Binder design against an Aquimarina Hpt domain-containing protein

Target sequence, which may be one domain of the protein: MSISYDLEKVKELAGGDESFVEILLQTFLEEIPEDLKNMSDAVAVNDAKVAYQYAHKMKPNFQLFGIDVIDHIKRIESWANEEITFDEAKVALLVVEEKAEKAIVSLRELLNK

Starting sequence of the 85-residue minibinder: MRLRRKRRILRRYLRQLRREARRERNPLFDIILRVVDRLLNADPDNEDEEEEYIELAEFLIWMVMRYFRMRRMLRRFERFFRDDQ

The two are predicted to dock like this:
């Protein structure tokens, strides 16, 4: 029912252990904002290899928290294999940034309650 | 091919981490390693699901080494998985 994230997968993986879910959430909030920035910087300088590295690094976090960007992350990864153009990678990046930022805000609010 | 090699290497790290977990006696460490074991022994229905499980296991192993300050093991892990791009 969440609009920007879904905790079903991460809770299922954790087997009901709330401490494990909390650690995964804290890791998300610690790593994702910087990784997004680094990926964005790589796209800005047309560095598909570095963009791939950060897209790949972030993918498990987006999967665990049910953030609807996996197809776009995979498109950014495919840019390193020349399967899409630079312009297409930029479009995918904008979608990832929009959806991830909404999730980050919501998840920070969740952690503070 | 690549996924099978990754899985084999991640199983090796899991074995090393289990040895370290016995010394640490931290319940959270044990829980994370149990999840990794489940992911690496799963029977995925297709290659996309297999890739997802492998990538999650890779992430959890990285997280364990980072948060439990296994500096030498983490550096080797990051060289292999980040430099092998």
């Amino acid at each position: 029912m969440s609009i920007s994230y879904d905790l079903e997968k991460v809770k299922e993986l954790a087997g009901g252990d709330e401490s494990f879910v909390e650690i995964l959430l804290q890791t998300f909030l610690e790593e994702i904002p910087e990784d997004l920035k680094n990926m964005s910087d790589a796209v800005a300088v047309n560095d598909a290899k570095v963009a791939y590295q950060y897209a790949h690094k972030m993918k498990p976090n987006f999967q665990l928290f049910g953030i609807d960007v996996i197809d776009h992350i995979k498109r950014i990864e495919s840019w390193a294999n020349e399967e899409i153009t630079f312009d297409e990678a930029k479009v995918a990046l904008l979608v990832v940034e929009e959806k991830a930022e909404k999730a980050i805000v919501s998840l920070r609010e969740l952690l503070n309650k | 091919m690549r996924l099978r090699r990754k899985r084999r290497i991640l199983r090796r790290y899991l074995r090393q981490l289990r040895r370290e977990a016995r010394r640490e006696r931290n319940p959270l460490f044990d829980i994370i390693l149990r999840v990794v074991d489940r992911l690496l022994n799963a029977d995925p229905d297709n290659e996309d699901e297999e890739e997802e499980y492998i990538e999650l296991a890779e992430f959890l192993i990285w997280m364990v080494m980072r948060y439990f300050r296994m500096r030498r093991m983490l550096r080797r892990f990051e060289r292999f998985f980040r430099d092998d791009q």

The site on the target is largely helical. It offers hydrophobic side chains at L13, F20, I23, L24, P60 and L64, and polar or charged ones including K9, E31, Q53, H56, K57, K59 and N61. The starting binder meets it mainly with its second and third helices. Every structure and binding verdict here comes from computation, not experiment.

Each candidate carries mutations in the binder and is compared with the parent sequence, meaning the best design up to that point.

Q: Binder D84, in helix 4, has no steady contact with the target. What does D84M do?

A: Computed binding goes down sharply, and the candidate cannot be placed on the target with confidence. The contacts do not explain this, and D84 stays.

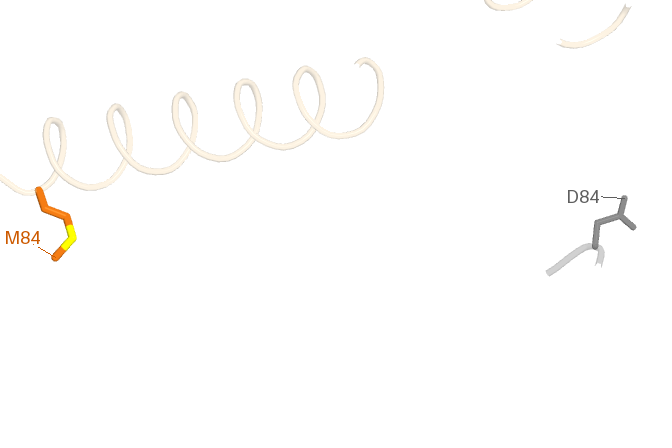
D84M is laid onto the earlier pose, with the old side chain gray and the new one orange; target residues, blue in these close-ups, are too distant to be drawn. Throughout, dashed lines are the polar contacts of just the one model drawn; the discussion ignores those that don't recur across predictions.

Q: Binder R2, in helix 1, makes no lasting target contact, while L28 in helix 2 rests against target F20 and I23. What follows from R2Q with L28V?

A: Predicted affinity is about the same. Q2 also stays clear of the target, and V28 keeps I23 but gives up F20. A somewhat smaller aliphatic side chain seems tolerable at 28, though neither mutation is kept.

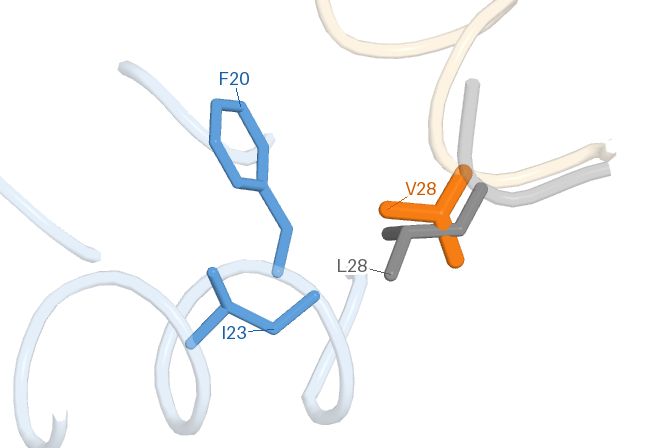
L28V is shown with target F20 and I23.

Q: Binder L56, in helix 3, lies against target P60 and L64. How does L56I fare?

A: Predicted affinity increases greatly, and this candidate becomes the parent sequence. I56 touches only L64, so added contacts at this position are not the explanation. Isoleucine is as hydrophobic as leucine but branches nearer the backbone, a shape that may seat the helix better.

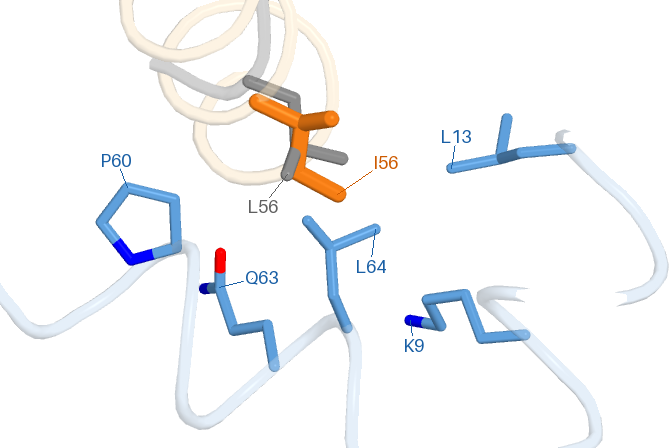
L56I is shown with target K9, L13, P60, Q63 and L64.

Q: Binder K6, in helix 1, grazes target H56, and the terminal Q85 leans on target Y52. What about K6Q with Q85H?

A: Computed binding hardly moves, and the parent sequence stands. Q6 has no steady partner, while H85 still meets Y52. The faint lysine contact probably contributes little.

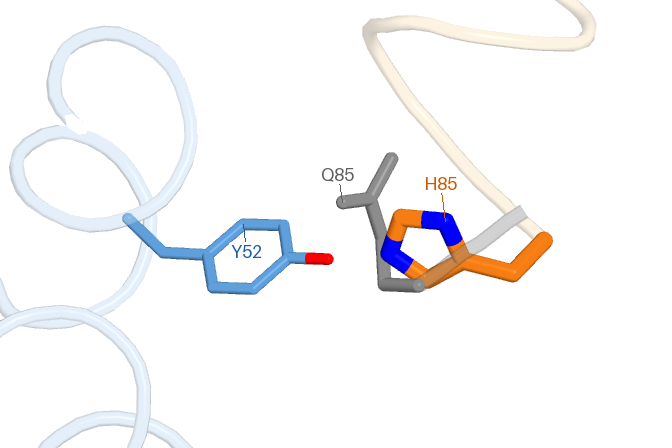
Q85H is shown with target Y52, the old binder laid onto the new pose.

Q: Binder E55, in helix 3, touches target H56 and forms a salt bridge with target K59. What is the effect of E55Y?

A: The mutation is expected to reduce affinity greatly and is discarded. Y55 lies against H56 and K59 without the charge pairing, and binder M63 picks up target I23. The lost salt bridge may contribute, but a bulky ring could simply fit poorly on this polar patch.

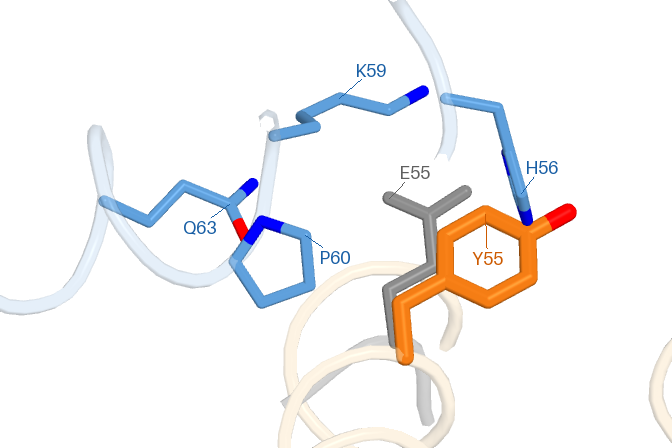
E55Y is shown with target H56, K59, P60 and Q63.

Q: In helix 3, binder I56 contacts target L64, and F59 spans target T27, P60, N61 and L64. What happens with I56V and F59D?

A: Predicted affinity decreases steeply, with no reliable placement of the binder, so both are dropped. Valine offers less hydrophobic surface, and aspartate would put a charge beside nonpolar P60 and L64, where shedding water is costly. Either or both could be responsible.

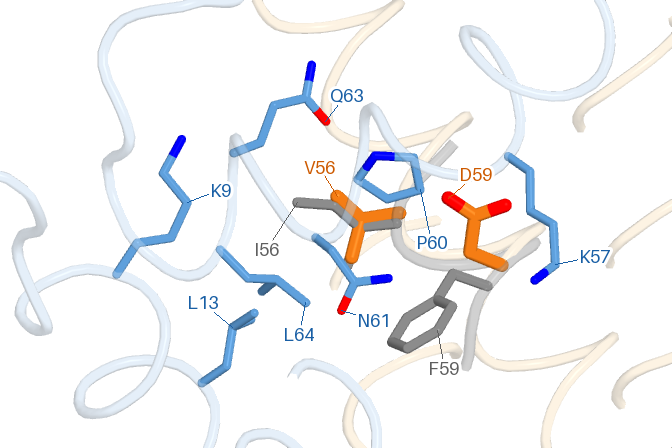
F59D and I56V are laid onto the earlier pose, with target residues including P60, N61 and L64.

Q: In the current parent sequence, binder L28 touches target I23. What does L28W bring?

A: Computed binding goes down, and leucine stays. W28 reaches target S19 as well as I23, yet the wider contact does not pay. The large, rigid indole may sit awkwardly where a flexible aliphatic chain fits.

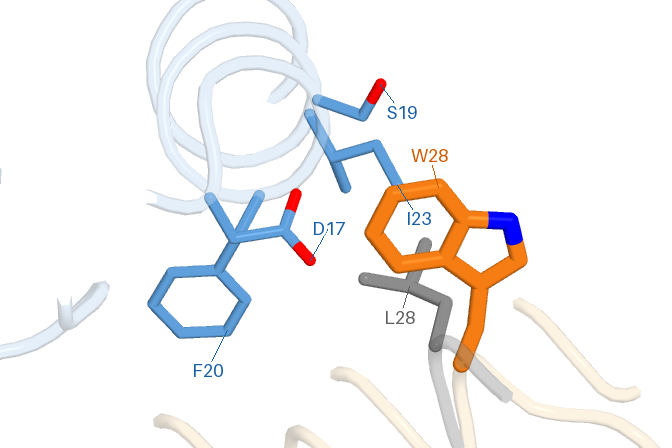
L28W is shown with target D17, S19, F20 and I23.

Q: Binder L39, in helix 2, sits against target L13. How does L39A compare?

A: Predicted affinity decreases by a wide margin, so L39 is retained. A39 no longer holds the target, and binder L28 and I32 lose target I23 and F20, respectively. New contacts appear, including a salt bridge from binder R38 to target E12, but do not compensate. The leucine-to-leucine contact probably helps position the whole helix.

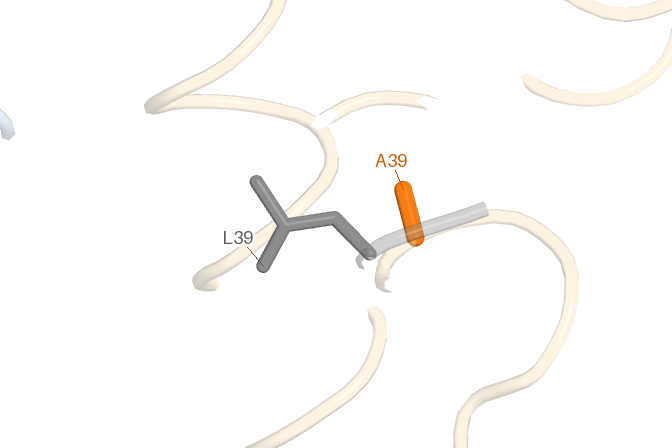
L39A is shown with the old binder laid onto the new pose and no target residue near enough to draw.

Q: Binder R82, in helix 4, rests on target Q53. What comes of R82W?

A: This mutation is expected to enhance affinity, and it joins L56I in the parent sequence. W82 lies against target K57. An indole can cover the hydrocarbon stretch of a lysine, and removing a positive charge near that lysine may also help.

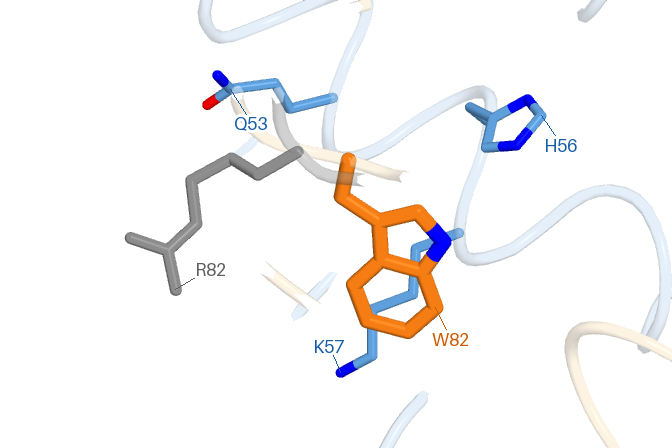
R82W is shown with target Q53, H56 and K57.

Q: Binder R38, in helix 2, hydrogen-bonds to the backbone of target L13, and M63 in helix 3 contacts target L24 and T27. What do R38V and M63W do together?

A: Predicted affinity is essentially unchanged, and the pair is not adopted. V38 has no steady target contact, while W63 covers I23, L24 and T27 and hydrogen-bonds to T27. Binder L28, F59 and L60 each lose a contact. Gains and losses may cancel, but neither mutation is tested alone.

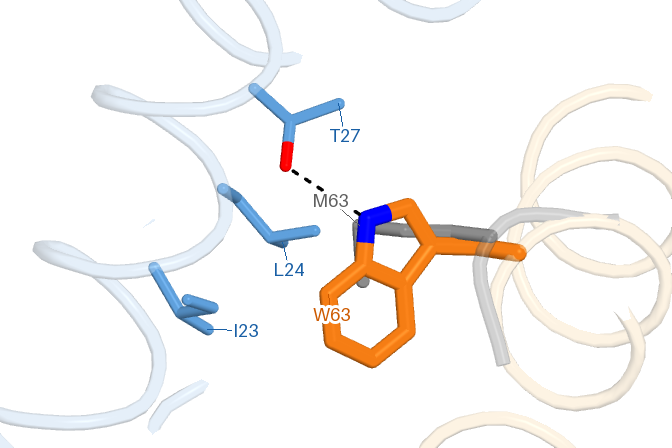
M63W is shown with target I23, L24 and T27.

Q: Binder L28 now meets target S19 and I23. What is the result of L28A?

A: Computed binding goes down, leaving the parent sequence in place. A28 only brushes I23, and binder Y67 loses its contact with the same residue. A methyl group is probably too short to cover this hydrophobic surface.

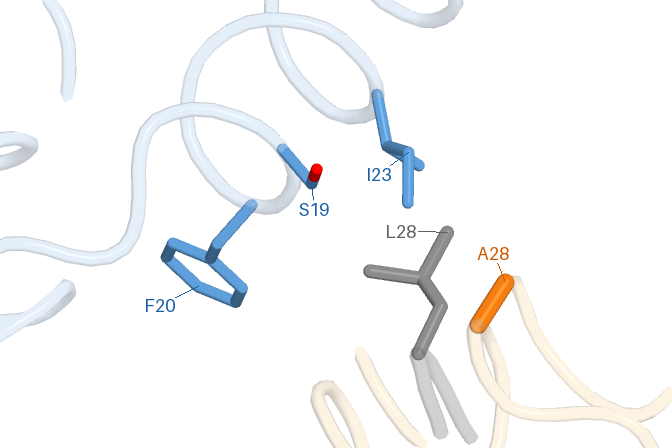
L28A is shown with target S19, F20 and I23.

Q: Binder E55 touches target H56 and pairs with target K59, while binder F59 covers target T27, P60, N61 and L64. How do E55N and F59H fare?

A: Predicted affinity increases, and both enter the parent sequence. N55 just grazes H56 and P60. H59 keeps a ring against P60 and hydrogen-bonds to N61, which phenylalanine's side chain cannot do. Elsewhere some contacts are lost, while binder L28, M63 and F81 gain target F20, I23 and K57, respectively.

The new hydrogen bond is a plausible contributor, but the credit belongs to the pair. The salt bridge from position 55 appears dispensable here, which makes bulk a likelier problem for the earlier tyrosine.

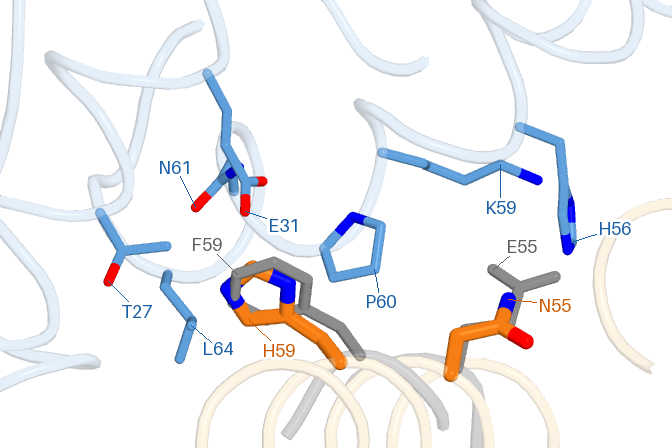
F59H and E55N are shown with target residues including H56, K59, P60 and N61.

Q: Binder F81, in helix 4, lies against target H56 and K57. What does F81W do?

A: Computed binding goes down substantially, and F81 stays. W81 retains only K57, while binder W62 and W82 both lose that lysine and binder I31 loses target F20. The larger ring may crowd out its aromatic neighbors around K57.

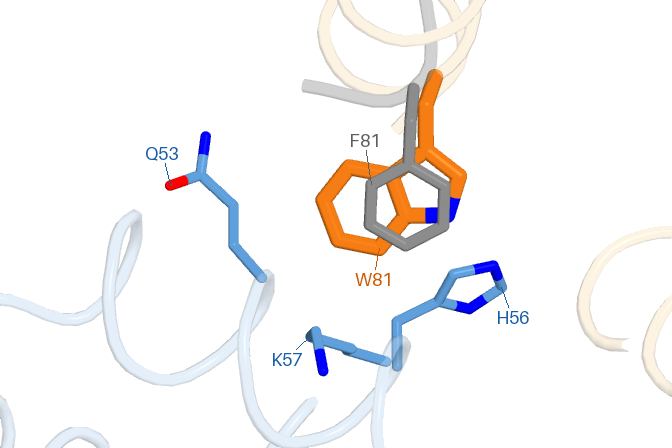
F81W is shown with target Q53, H56 and K57.

Q: Binder E51, in helix 3, makes only glancing contact with target K59. What about E51D?

A: There is no appreciable change in predicted affinity, so it is not carried forward. D51 does form a salt bridge with K59, but a charge pair that competes with surrounding water may yield little net benefit.

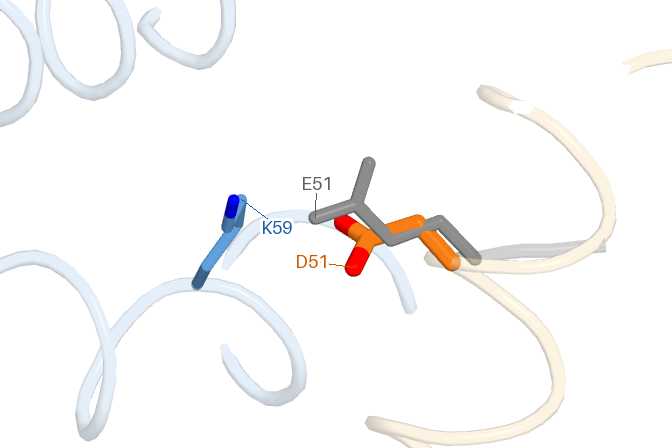
E51D is shown with target K59.

Q: Binder R38 bonds to the backbone of target L13, and binder L39 nestles against the same residue. What follows from R38P with L39F?

A: The pair is expected to reduce affinity severely and is set aside. P38 loses the hydrogen bond, while F39 still touches L13. Further along helix 2, binder L28 loses target S19 and F20, and binder I31 also loses F20. Proline may distort the helix, although the bulkier phenylalanine could share the blame.

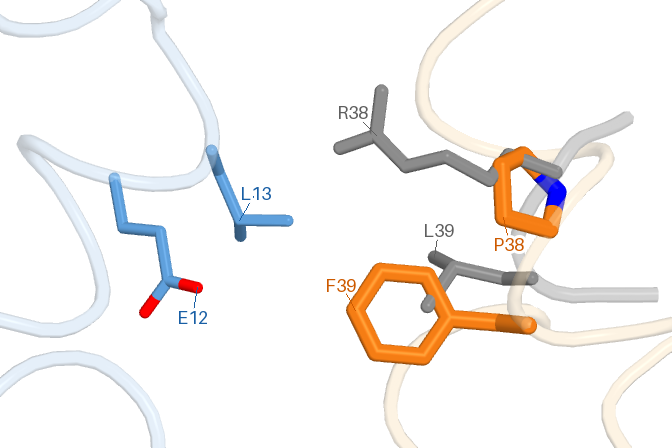
L39F and R38P are shown with target E12 and L13.

Q: Binder R66, in helix 3, forms a salt bridge with target E31. What is the effect of R66E?

A: Predicted affinity decreases, and arginine remains. E66 puts a negative charge close to E31, probably turning attraction into repulsion. Gains elsewhere, including a salt bridge from binder E51 to target K59, do not make up for it.

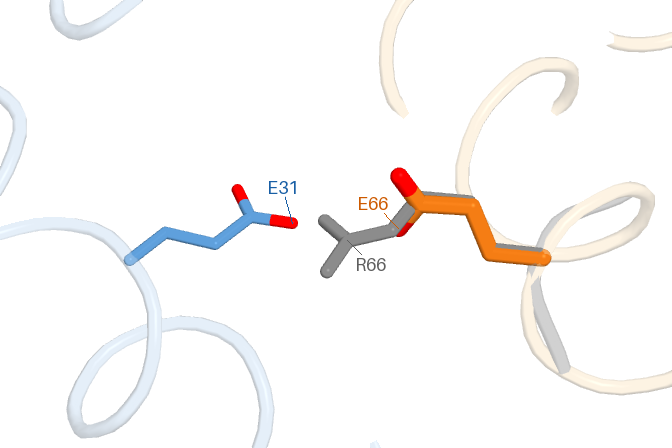
R66E is shown with target E31.

Q: Binder R38 has its hydrogen bond to target L13, and W62 in helix 3 lies along target K57. How do R38E and W62Y compare?

A: Computed binding goes down, and neither is kept. E38 makes no lasting contact, and Y62 scarcely reaches K57, which binder F81 also loses. Thinner aromatic cover on the lysine may matter, as may a negative charge near target E12. The two effects cannot be separated.

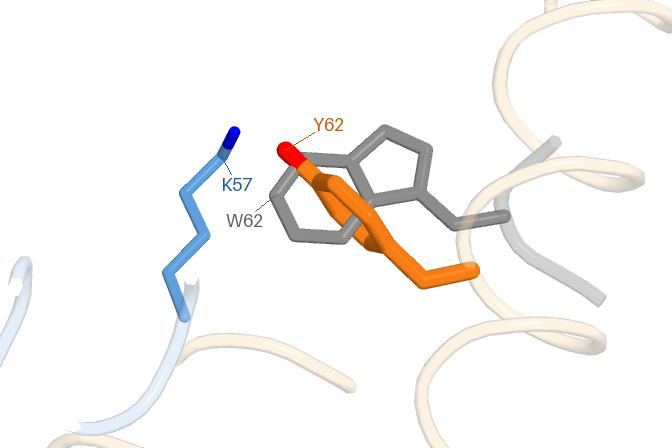
W62Y is shown with target K57.

Q: Binder L28 at this point rests on target S19 and F20. What does L28F do?

A: The mutation is expected to reduce affinity and is not adopted. F28 contacts F20 and I23, but binder L60 loses F20, and a few gains elsewhere do not rescue the candidate. As with tryptophan, a ring seems to fit this spot less well than a medium-sized aliphatic chain.

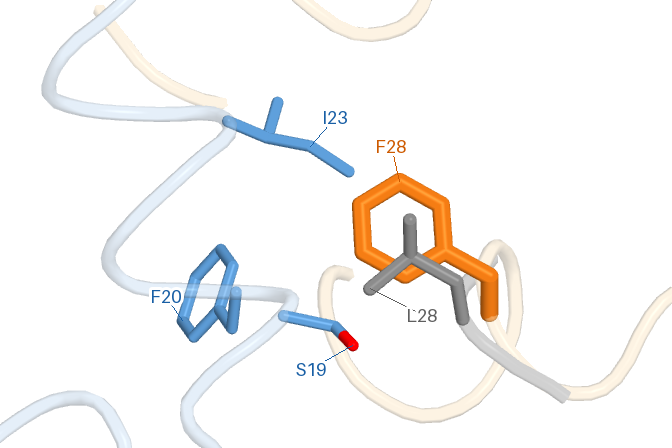
L28F is shown with target S19, F20 and I23.

The best design overall carries E55N, L56I, F59H and R82W. Its predicted affinity is far higher than that of the starting binder, and its interface is modelled with confidence.

Final sequence: MRLRRKRRILRRYLRQLRREARRERNPLFDIILRVVDRLLNADPDNEDEEEEYINIAEHLIWMVMRYFRMRRMLRRFERFFWDDQ

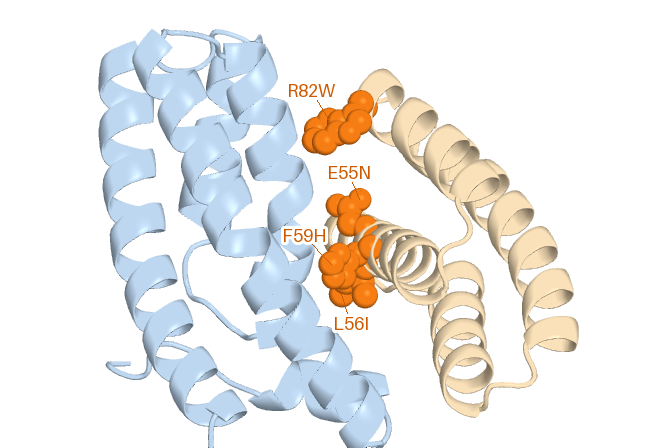
The final complex has the target in pale blue, the binder in pale orange and the side chains that differ from the start as orange spheres.

The predictions favor hydrophobic cover over target L13, F20, I23 and L24, supplied by binder L28, I31, I32, V35, L39, L60, M63 and Y67. Position 39 does best with leucine among the residues tried, and 28 with leucine or possibly valine. In helix 3, they favor isoleucine at 56 against target L64, and the combination of a small polar residue at 55 with histidine at 59, which meets target P60 and N61. They also favor a positive charge at 66 opposite target E31, and the aromatic trio of binder W62, F81 and W82 around target K57.

The same predictions argue against alanine at 28 or 39, aromatic rings at 28, tyrosine at 55, tryptophan at 81, glutamate at 66 and, for unclear reasons, methionine at 84. Aspartate at 59 and proline at 38 are suspect, though each appears only alongside another mutation. On this target, computed binding seems to depend more on the shape and chemistry of each side chain than on how many residues it touches.